# A minibinder for the S1 motif domain of Helicobacter pylori ribonuclease R

This site on the S1 motif domain of Helicobacter pylori ribonuclease R poses a problem of mixed chemistry. Leucine, isoleucine and phenylalanine side chains lie among charged residues and glycine-containing loops, so a binder has to cover a greasy surface without stranding the polar groups around it.

Target sequence: LELLEKEFLGVVLEVKDWVVVGLKEFIGLKVLVKTNKVFKPLEKVRVTITHADLILGQVRGEITERIKEHVS

Starting binder: LNLKKYLVKEGSTPEEIAKDSKIVIEAFKKFRKLLKKGKMSRGEAIYFLLIGASHAAVMQDFYDESKDEKIKKELKRVKKELLKEMAKFMKVLN

Structure prediction before any mutation:
Amino acid sequence: LELLEKEFLGVVLEVKDWVVVGLKEFIGLKVLVKTNKVFKPLEKVRVTITHADLILGQVRGEITERIKEHVS
Amino acid sequence: LNLKKYLVKEGSTPEEIAKDSKIVIEAFKKFRKLLKKGKMSRGEAIYFLLIGASHAAVMQDFYDESKDEKIKKELKRVKKELLKEMAKFMKVLN
């Protein structure tokens, strides 16, 4: 499962050496993001998945956007 | 295909996730046949694999936190079966 081109909504859960993003739609899944950018827990983001081993539960990706939810 | 109905529901109990994951296991068997027939797109297949991975992750989280040996045993058994069916499904996808 390489190179998914879709973007997913997520929430920043932790900020350590990697930014850990919990996916909104896929409860329980966490995407590890290596980035120079500064993020804070609870920020809403859009991510892409760049590499996944779903048997081992290892998912890596990139944050493409900081977002605010809109009600409409 | 309506794949969103298989998503892990917010607030699931360990018993509910185990039950729902068994339904997902049966769906993987069914959808593997559709994938072989070319009736499930690659995008749909990847989306459903993410659903499976979500179920497995939640079952592992409940396994790690539970002190009830009966539910822990059930979660371990169901997770193992789910991962097995996911692997079979991925072989067809590739």
């Amino acid at each position: 499962l390489e190179l998914l081109e879709k973007e997913f909504l997520g929430v920043v859960l932790e900020v350590k050496d990697w930014v850990v993003v919990g996916l909104k739609e896929f409860i329980g899944l966490k995407v590890l993001v290596k980035t120079n950018k500064v993020f804070k827990p609870l920020e809403k983001v859009r991510v892409t998945i760049t590499h996944a081993d779903l048997i081992l539960g290892q998912v890596r990706g990139e944050i493409t956007e900081r977002i605010k939810e809109h009600v409409s | 295909l309506n794949l969103k109905k298989y998503l892990v529901k917010e607030g699931s109990t360990p018993e509910e996730i185990a039950k729902d994951s068994k339904i997902v296991i049966e769906a993987f068997k069914k959808f593997r046949k559709l994938l072989k027939k070319g009736k499930m797109s690659r995008g749909e297949a990847i989306y459903f694999l993410l659903i499976g991975a979500s179920h497995a992750a939640v079952m592992q989280d409940f396994y790690d936190e539970s002190k009830d040996e009966k539910i822990k045993k059930e979660l371990k058994r169901v997770k193992k079966e789910l991962l097995k069916e996911m692997a079979k499904f991925m072989k067809v996808l590739n």

Nothing was measured, and every structure and effect described here came from computational prediction. Each mutant was built on the best design so far, the incumbent, and compared with it. Substitutions always refer to the binder, and target residues are marked as such.

At the start, helix 2 supplied most of the interface, with Leu50 against the target's Phe8, Phe26, Leu29, Ile49 and Leu54. Loop residues Leu7 and Val8 met the target's Glu25 to Ile27, while helix 3 reached its Ile55.

## The binding face of helix 2

With leucine 7 to serine, alanine 53 to phenylalanine and valine 58 to leucine, predicted affinity fell. Phe53 reached the target's Ala52, Gly57 and Val59, but Ser7 let go of its Glu25 and Phe26, and Leu58 of its Ile27. Those losses may have outweighed the new packing.

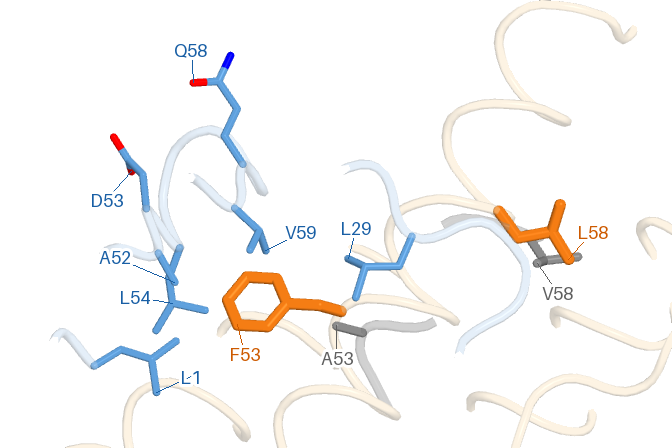
Alanine 53 to phenylalanine and valine 58 to leucine near target Leu29, Ala52, Leu54 and Val59, with old side chains gray, new ones orange and target residues blue. The close-ups each come from a single predicted structure, whose polar contacts are dashed; only those that persist from model to model count as bonds in the text.

Valine 24 to methionine, leucine 49 to phenylalanine and methionine 86 to leucine were together predicted to weaken binding. Position 24 lay away from the interface. Phe49 found the target's Ala52, but Leu50 and Ala53 both lost its Leu54, suggesting that the existing fit was disturbed.

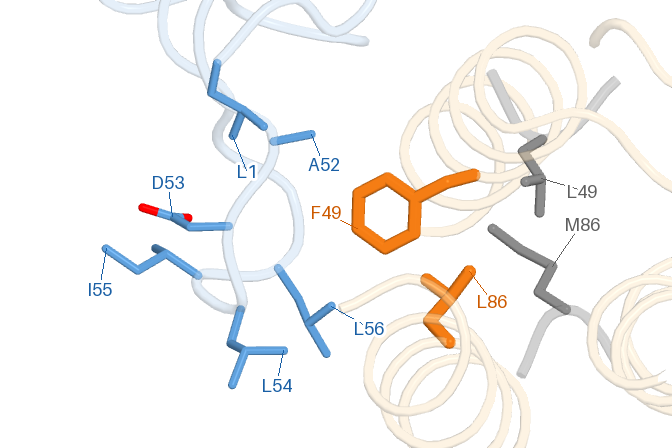
Leucine 49 to phenylalanine and methionine 86 to leucine near target Ala52, Leu54 and Ile55.

Isoleucine 46 to lysine with alanine 57 to phenylalanine reduced predicted binding. Lys46 met the target's Glu2 and Leu4, and Phe57 spread from its Gly28 onto Leu29, Gly57 and Val59. Leu50 and Ala53 lost some packing, but the contacts did not clearly explain the decline.

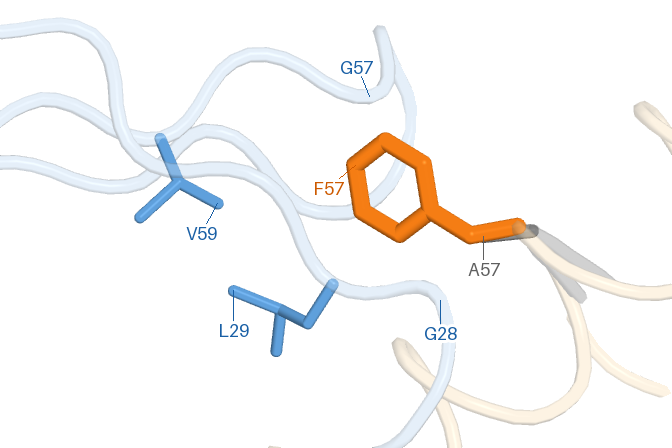
Alanine 57 to phenylalanine beside target Gly28, Leu29, Gly57 and Val59.

Proline 14 to alanine, alanine 53 to phenylalanine and alanine 57 to histidine raised predicted affinity, and this mutant became the incumbent. Position 14 made no steady contact. Phe53 covered the target's Ala52, Leu54, Gly57 and Val59. His57 hydrogen-bonded to the backbone of the target's Lys30 and Gly57, and Asp61 gained a salt bridge to that lysine. Pairing a hydrophobic ring with a polar one plausibly suited this boundary between side chains and exposed backbone, though neither substitution was tested alone.

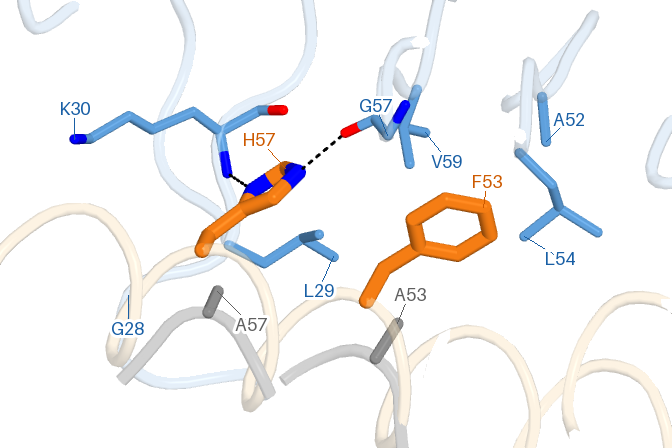
Alanine 53 to phenylalanine and alanine 57 to histidine among target Lys30, Ala52, Leu54, Gly57 and Val59.

Predicted affinity fell sharply with leucine 50 to phenylalanine, phenylalanine 53 to histidine and alanine 87 to isoleucine. The binder shifted, and His57 lost the target's Lys30. Phe50 still packed broadly and Ile87 made no steady contact, while His53 gave up the target's Ala52 and Val59, perhaps being too polar for that patch.

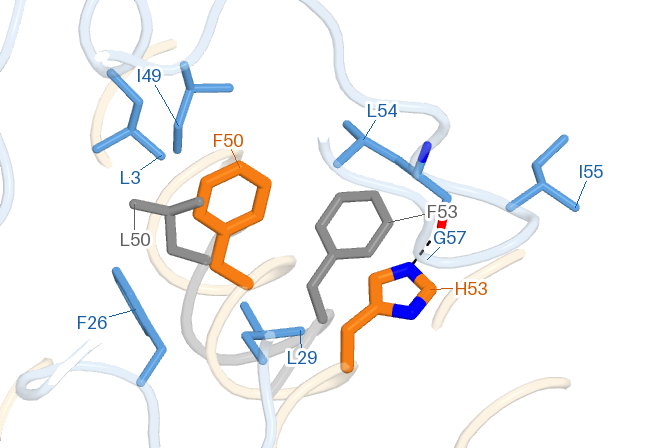
Leucine 50 to phenylalanine and phenylalanine 53 to histidine near target Phe26, Leu29, Ile49 and Leu54.

Isoleucine 46 to tyrosine plus phenylalanine 53 to valine was predicted to be harmful. Tyr46 added the target's Glu2, but Val53 touched only its Leu29 and Val59. Valine was probably too short to span the surface that the ring had covered.

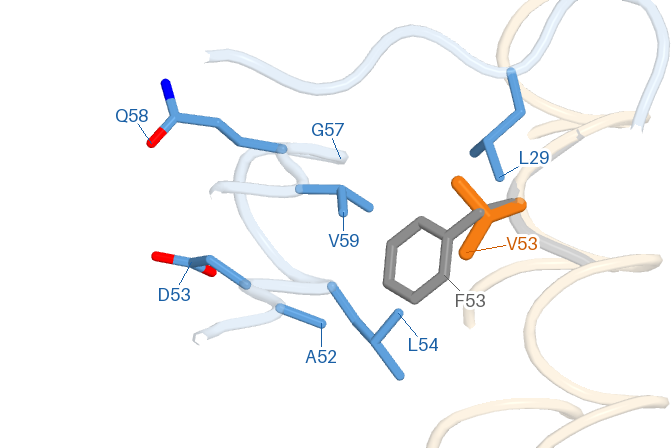
Phenylalanine 53 to valine facing target Leu29, Ala52, Leu54 and Val59.

## Helix 2 and its flanking contacts

Glutamate 10 to alanine, histidine 57 to asparagine and methionine 90 to alanine lowered predicted affinity. Position 10 remained peripheral. Asn57 kept both backbone hydrogen bonds but no longer packed on the target's Lys30, and Ala90 scarcely reached its Leu1 and Leu54. Either loss of packing could have been responsible.

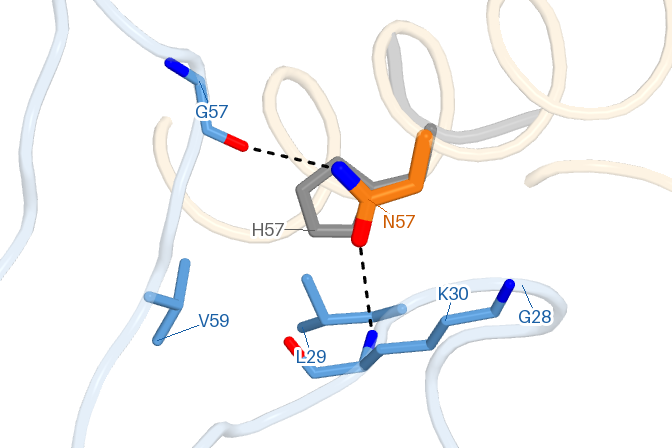
Histidine 57 to asparagine beside target Lys30 and Gly57.

Predicted binding was essentially unchanged by lysine 9 to arginine, glutamate 10 to arginine and leucine 50 to isoleucine, so the incumbent stayed. Both arginines only grazed the target's Ile27. Ile50 kept its Phe26 and Ile49 and traded Phe8 and Leu29 for Leu4, suggesting some latitude in hydrophobic shape here.

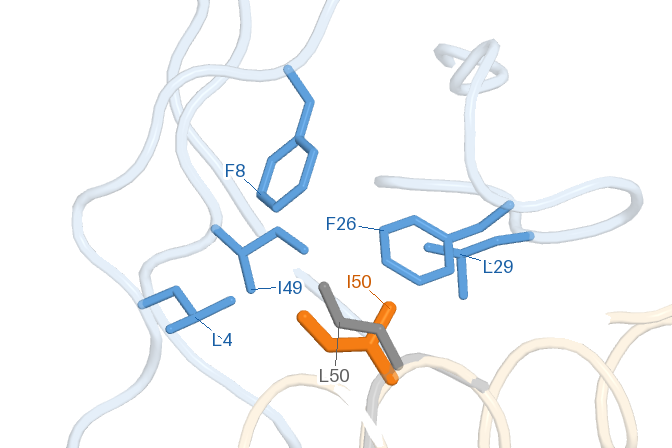
Leucine 50 to isoleucine among target Leu4, Phe8, Phe26, Leu29 and Ile49.

Lysine 9 to alanine, leucine 50 to lysine and phenylalanine 53 to histidine were predicted to weaken binding greatly. No reliable binding arrangement emerged, leaving no contacts to inspect. A likely cause was the placement of a charge and a polar ring against the site's most hydrophobic surface.

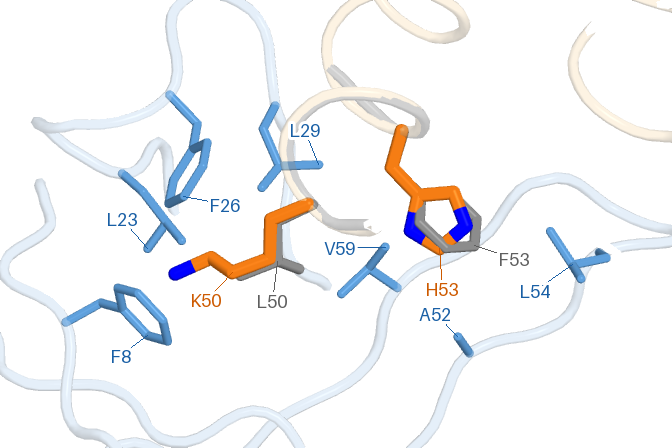
Leucine 50 to lysine and phenylalanine 53 to histidine, overlaid on the earlier design's pose, near target Phe8, Phe26, Leu29 and Val59.

After histidine 57 to serine and asparagine 94 to glutamine, predicted binding was reduced. Gln94 had no steady contact. Ser57 bonded to the backbone of the target's Gly28 instead of Lys30 and Gly57, and the Asp61 salt bridge disappeared. Serine seemed too short to bridge the two stretches of backbone.

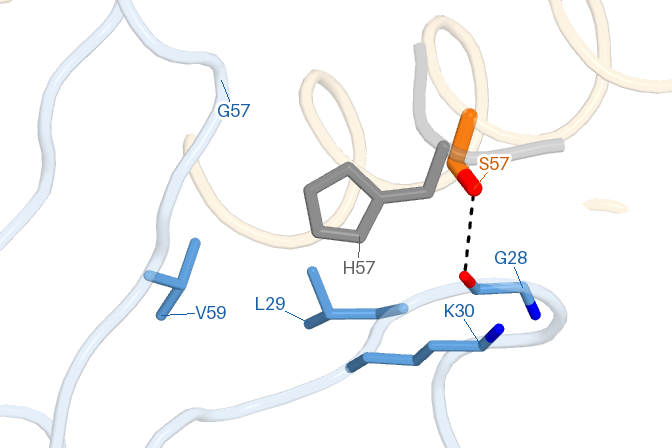
Histidine 57 to serine near target Gly28, Lys30 and Gly57.

Histidine 57 to tryptophan, leucine 83 to asparagine and methionine 90 to tyrosine brought a large fall in predicted affinity. Trp57 kept the backbone bond to the target's Gly57 but not to its Lys30, and the salt bridge was lost. On helix 3, Asn83 made no steady contact and Tyr90 dropped the target's Leu1, so the cost may have been shared.

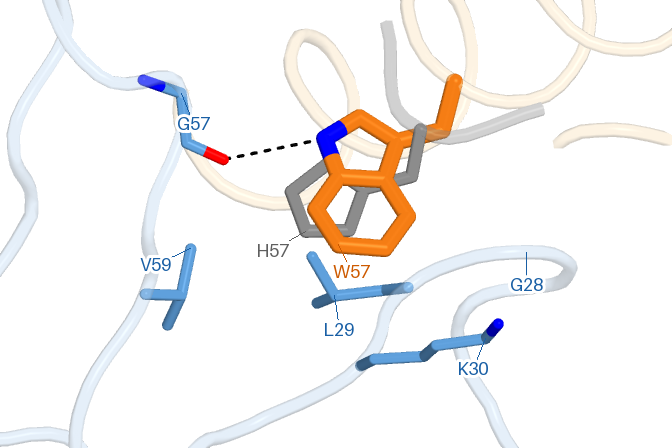
Histidine 57 to tryptophan beside target Gly28, Lys30 and Gly57.

## Along the target's Phe26 and Leu54 loops

The combination of lysine 9 to histidine, tyrosine 47 to tryptophan and asparagine 94 to glutamine was predicted to be harmless but no gain, and was not kept. Positions 9 and 94 were marginal to the interface. Trp47 still lay against the target's Glu25 and Phe26 without tyrosine's hydrogen bond to Glu25, so that bond appeared dispensable.

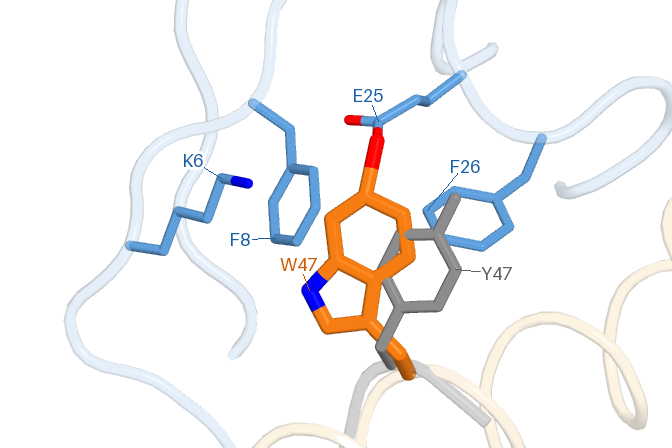
Tyrosine 47 to tryptophan beside target Glu25 and Phe26.

Valine 8 to methionine, phenylalanine 53 to leucine and alanine 87 to valine were predicted to weaken binding. Met8 stayed on the target's Ile27 and Val87 gained its Leu54. Leu53, however, lost the target's Ala52 and Gly57, hinting that hydrophobicity without the ring's breadth was insufficient.

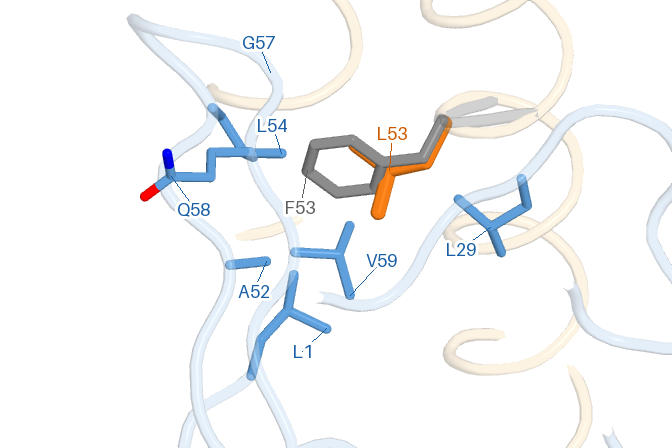
Phenylalanine 53 to leucine facing target Ala52, Leu54, Gly57 and Val59.

For phenylalanine 53 to tryptophan, valine 58 to methionine and asparagine 94 to arginine, predicted binding was greatly reduced. Met58 remained on the target's Gly28, and Arg94 made no steady contact. Trp53 lost the target's Leu54 and Gly57, while Leu50 and Met86 also shed contacts, as though the larger ring did not fit.

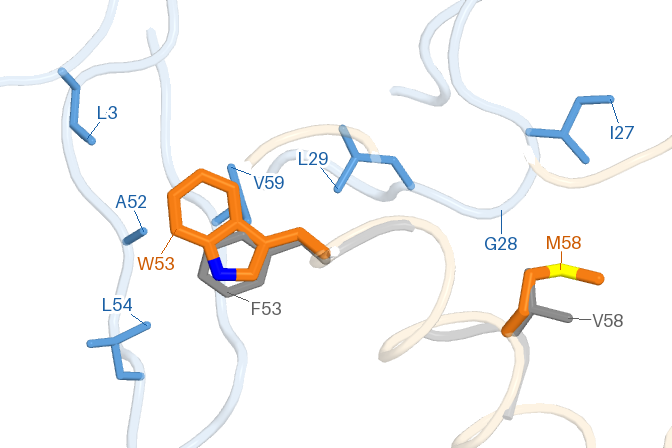
Phenylalanine 53 to tryptophan and valine 58 to methionine near target Gly28, Ala52, Leu54 and Val59.

Predicted affinity fell with tyrosine 47 to valine and methionine 86 to isoleucine. Ile86 still touched the target's Leu54, whereas Val47 kept its Phe26 but lost Glu25 entirely. Given the tolerance for tryptophan, lost aromatic bulk was a likelier cause than the missing hydrogen bond.

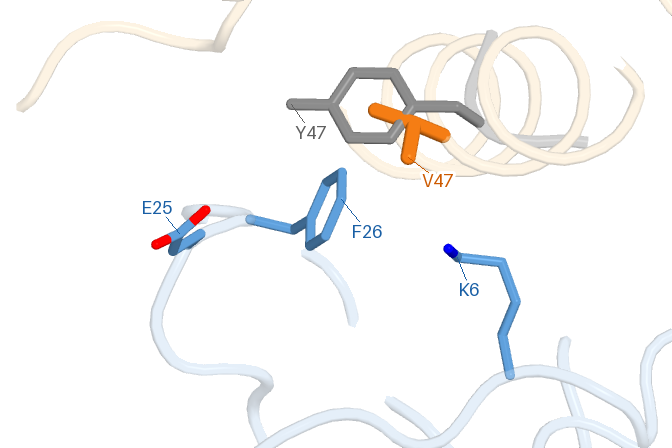
Tyrosine 47 to valine beside target Glu25 and Phe26.

Leucine 7 to valine, glutamate 10 to glycine and phenylalanine 53 to tyrosine were jointly predicted to be harmful. Tyr53 matched phenylalanine's contacts and position 10 stayed peripheral, but Val7 withdrew from the target's Phe26. That loss, a looser loop or a poorly accommodated hydroxyl could each have contributed.

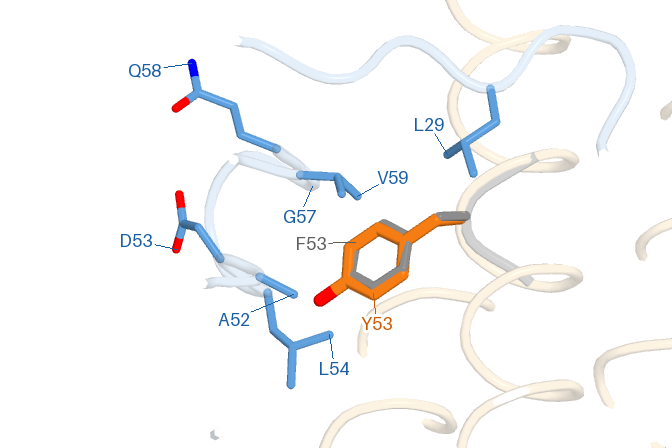
Phenylalanine 53 to tyrosine facing target Ala52, Leu54, Gly57 and Val59.

## The patch around the target's Phe8 and Leu3

Leucine 50 to tryptophan with asparagine 94 to glutamine was predicted to strengthen binding, and both were carried into a new incumbent. Trp50 kept the target's Phe8, Phe26 and Ile49, gave up Leu29 and extended to Leu3 and Ala52. Gln94 only brushed the target's Leu1, so broader hydrophobic coverage by the indole ring was the likelier source of the gain.

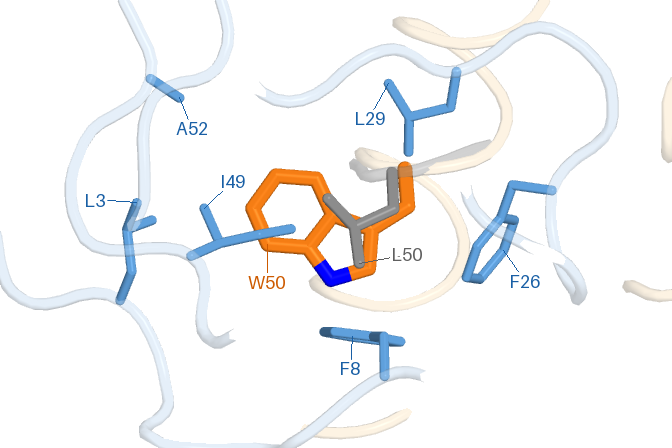
Leucine 50 to tryptophan among target Leu3, Phe8, Phe26, Ile49 and Ala52.

Tryptophan 50 to leucine, histidine 57 to glutamine and valine 58 to leucine reduced predicted binding. Leu50 regained the target's Leu29 but surrendered Leu3 and Ala52. Gln57 preserved both backbone bonds while losing packing on the target's Lys30 and Val59, and Leu58 left its Gly28. Any of these could have mattered.

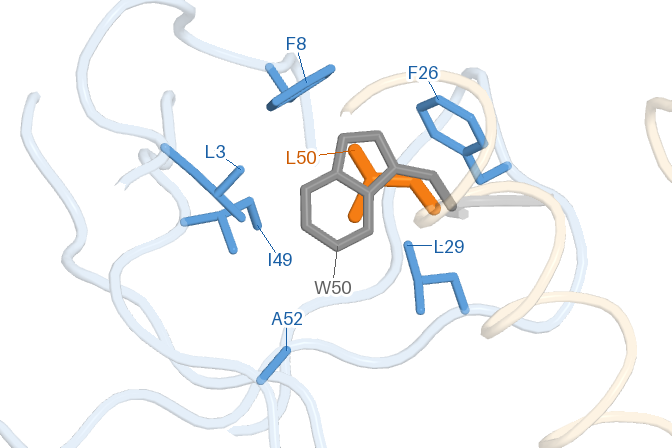
Tryptophan 50 to leucine among target Leu3, Phe8, Phe26, Leu29 and Ala52.

Isoleucine 46 to methionine and alanine 87 to glutamate left predicted binding about the same and were not adopted. Met46 exchanged the target's Leu4 for Leu3, apparently an even trade, and Glu87 hardly reached its Leu54.

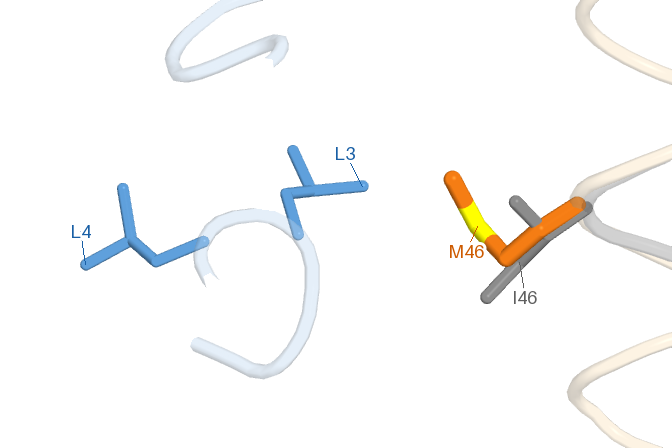
Isoleucine 46 to methionine beside target Leu3 and Leu4.

## The whole interface

The best design carried proline 14 to alanine, leucine 50 to tryptophan, alanine 53 to phenylalanine, alanine 57 to histidine and asparagine 94 to glutamine. Its predicted binding was improved over the start, and its interface was modelled with confidence.

Final binder: LNLKKYLVKEGSTAEEIAKDSKIVIEAFKKFRKLLKKGKMSRGEAIYFLWIGFSHAHVMQDFYDESKDEKIKKELKRVKKELLKEMAKFMKVLQ

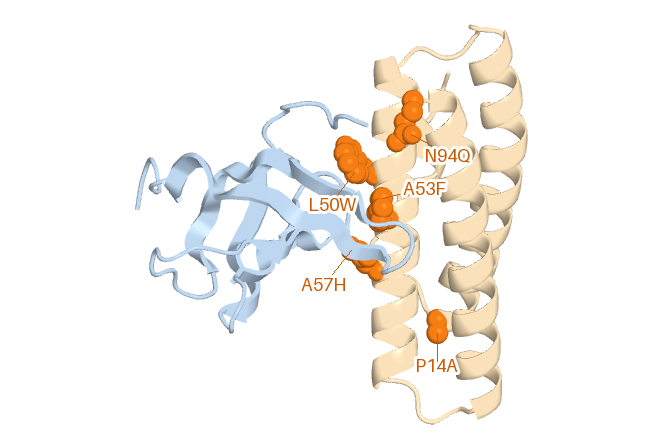
The final complex, with the target pale blue, the binder pale orange and side chains differing from the start as orange spheres.

The predictions favored an interface carried by positions 50, 53 and 57 of helix 2. Position 50 did best with a broad hydrophobic ring, tryptophan, over the target's Phe8, Phe26 and Ile49. Position 53 suited phenylalanine across the target's Ala52, Leu54 and Val59. At 57, histidine combined packing with hydrogen bonds to the backbone of the target's Lys30 and Gly57, alongside the Asp61 salt bridge.

Around these, the predictions favored an aromatic residue at 47, valine at 58, and hydrophobic support from Leu7, Met86 and Met90. They argued against a charge at 50, smaller, larger or more polar residues at 53, and replacements at 57 that sacrificed either packing or backbone bonds. Because every mutant combined substitutions, these preferences remained inferences from recurring patterns.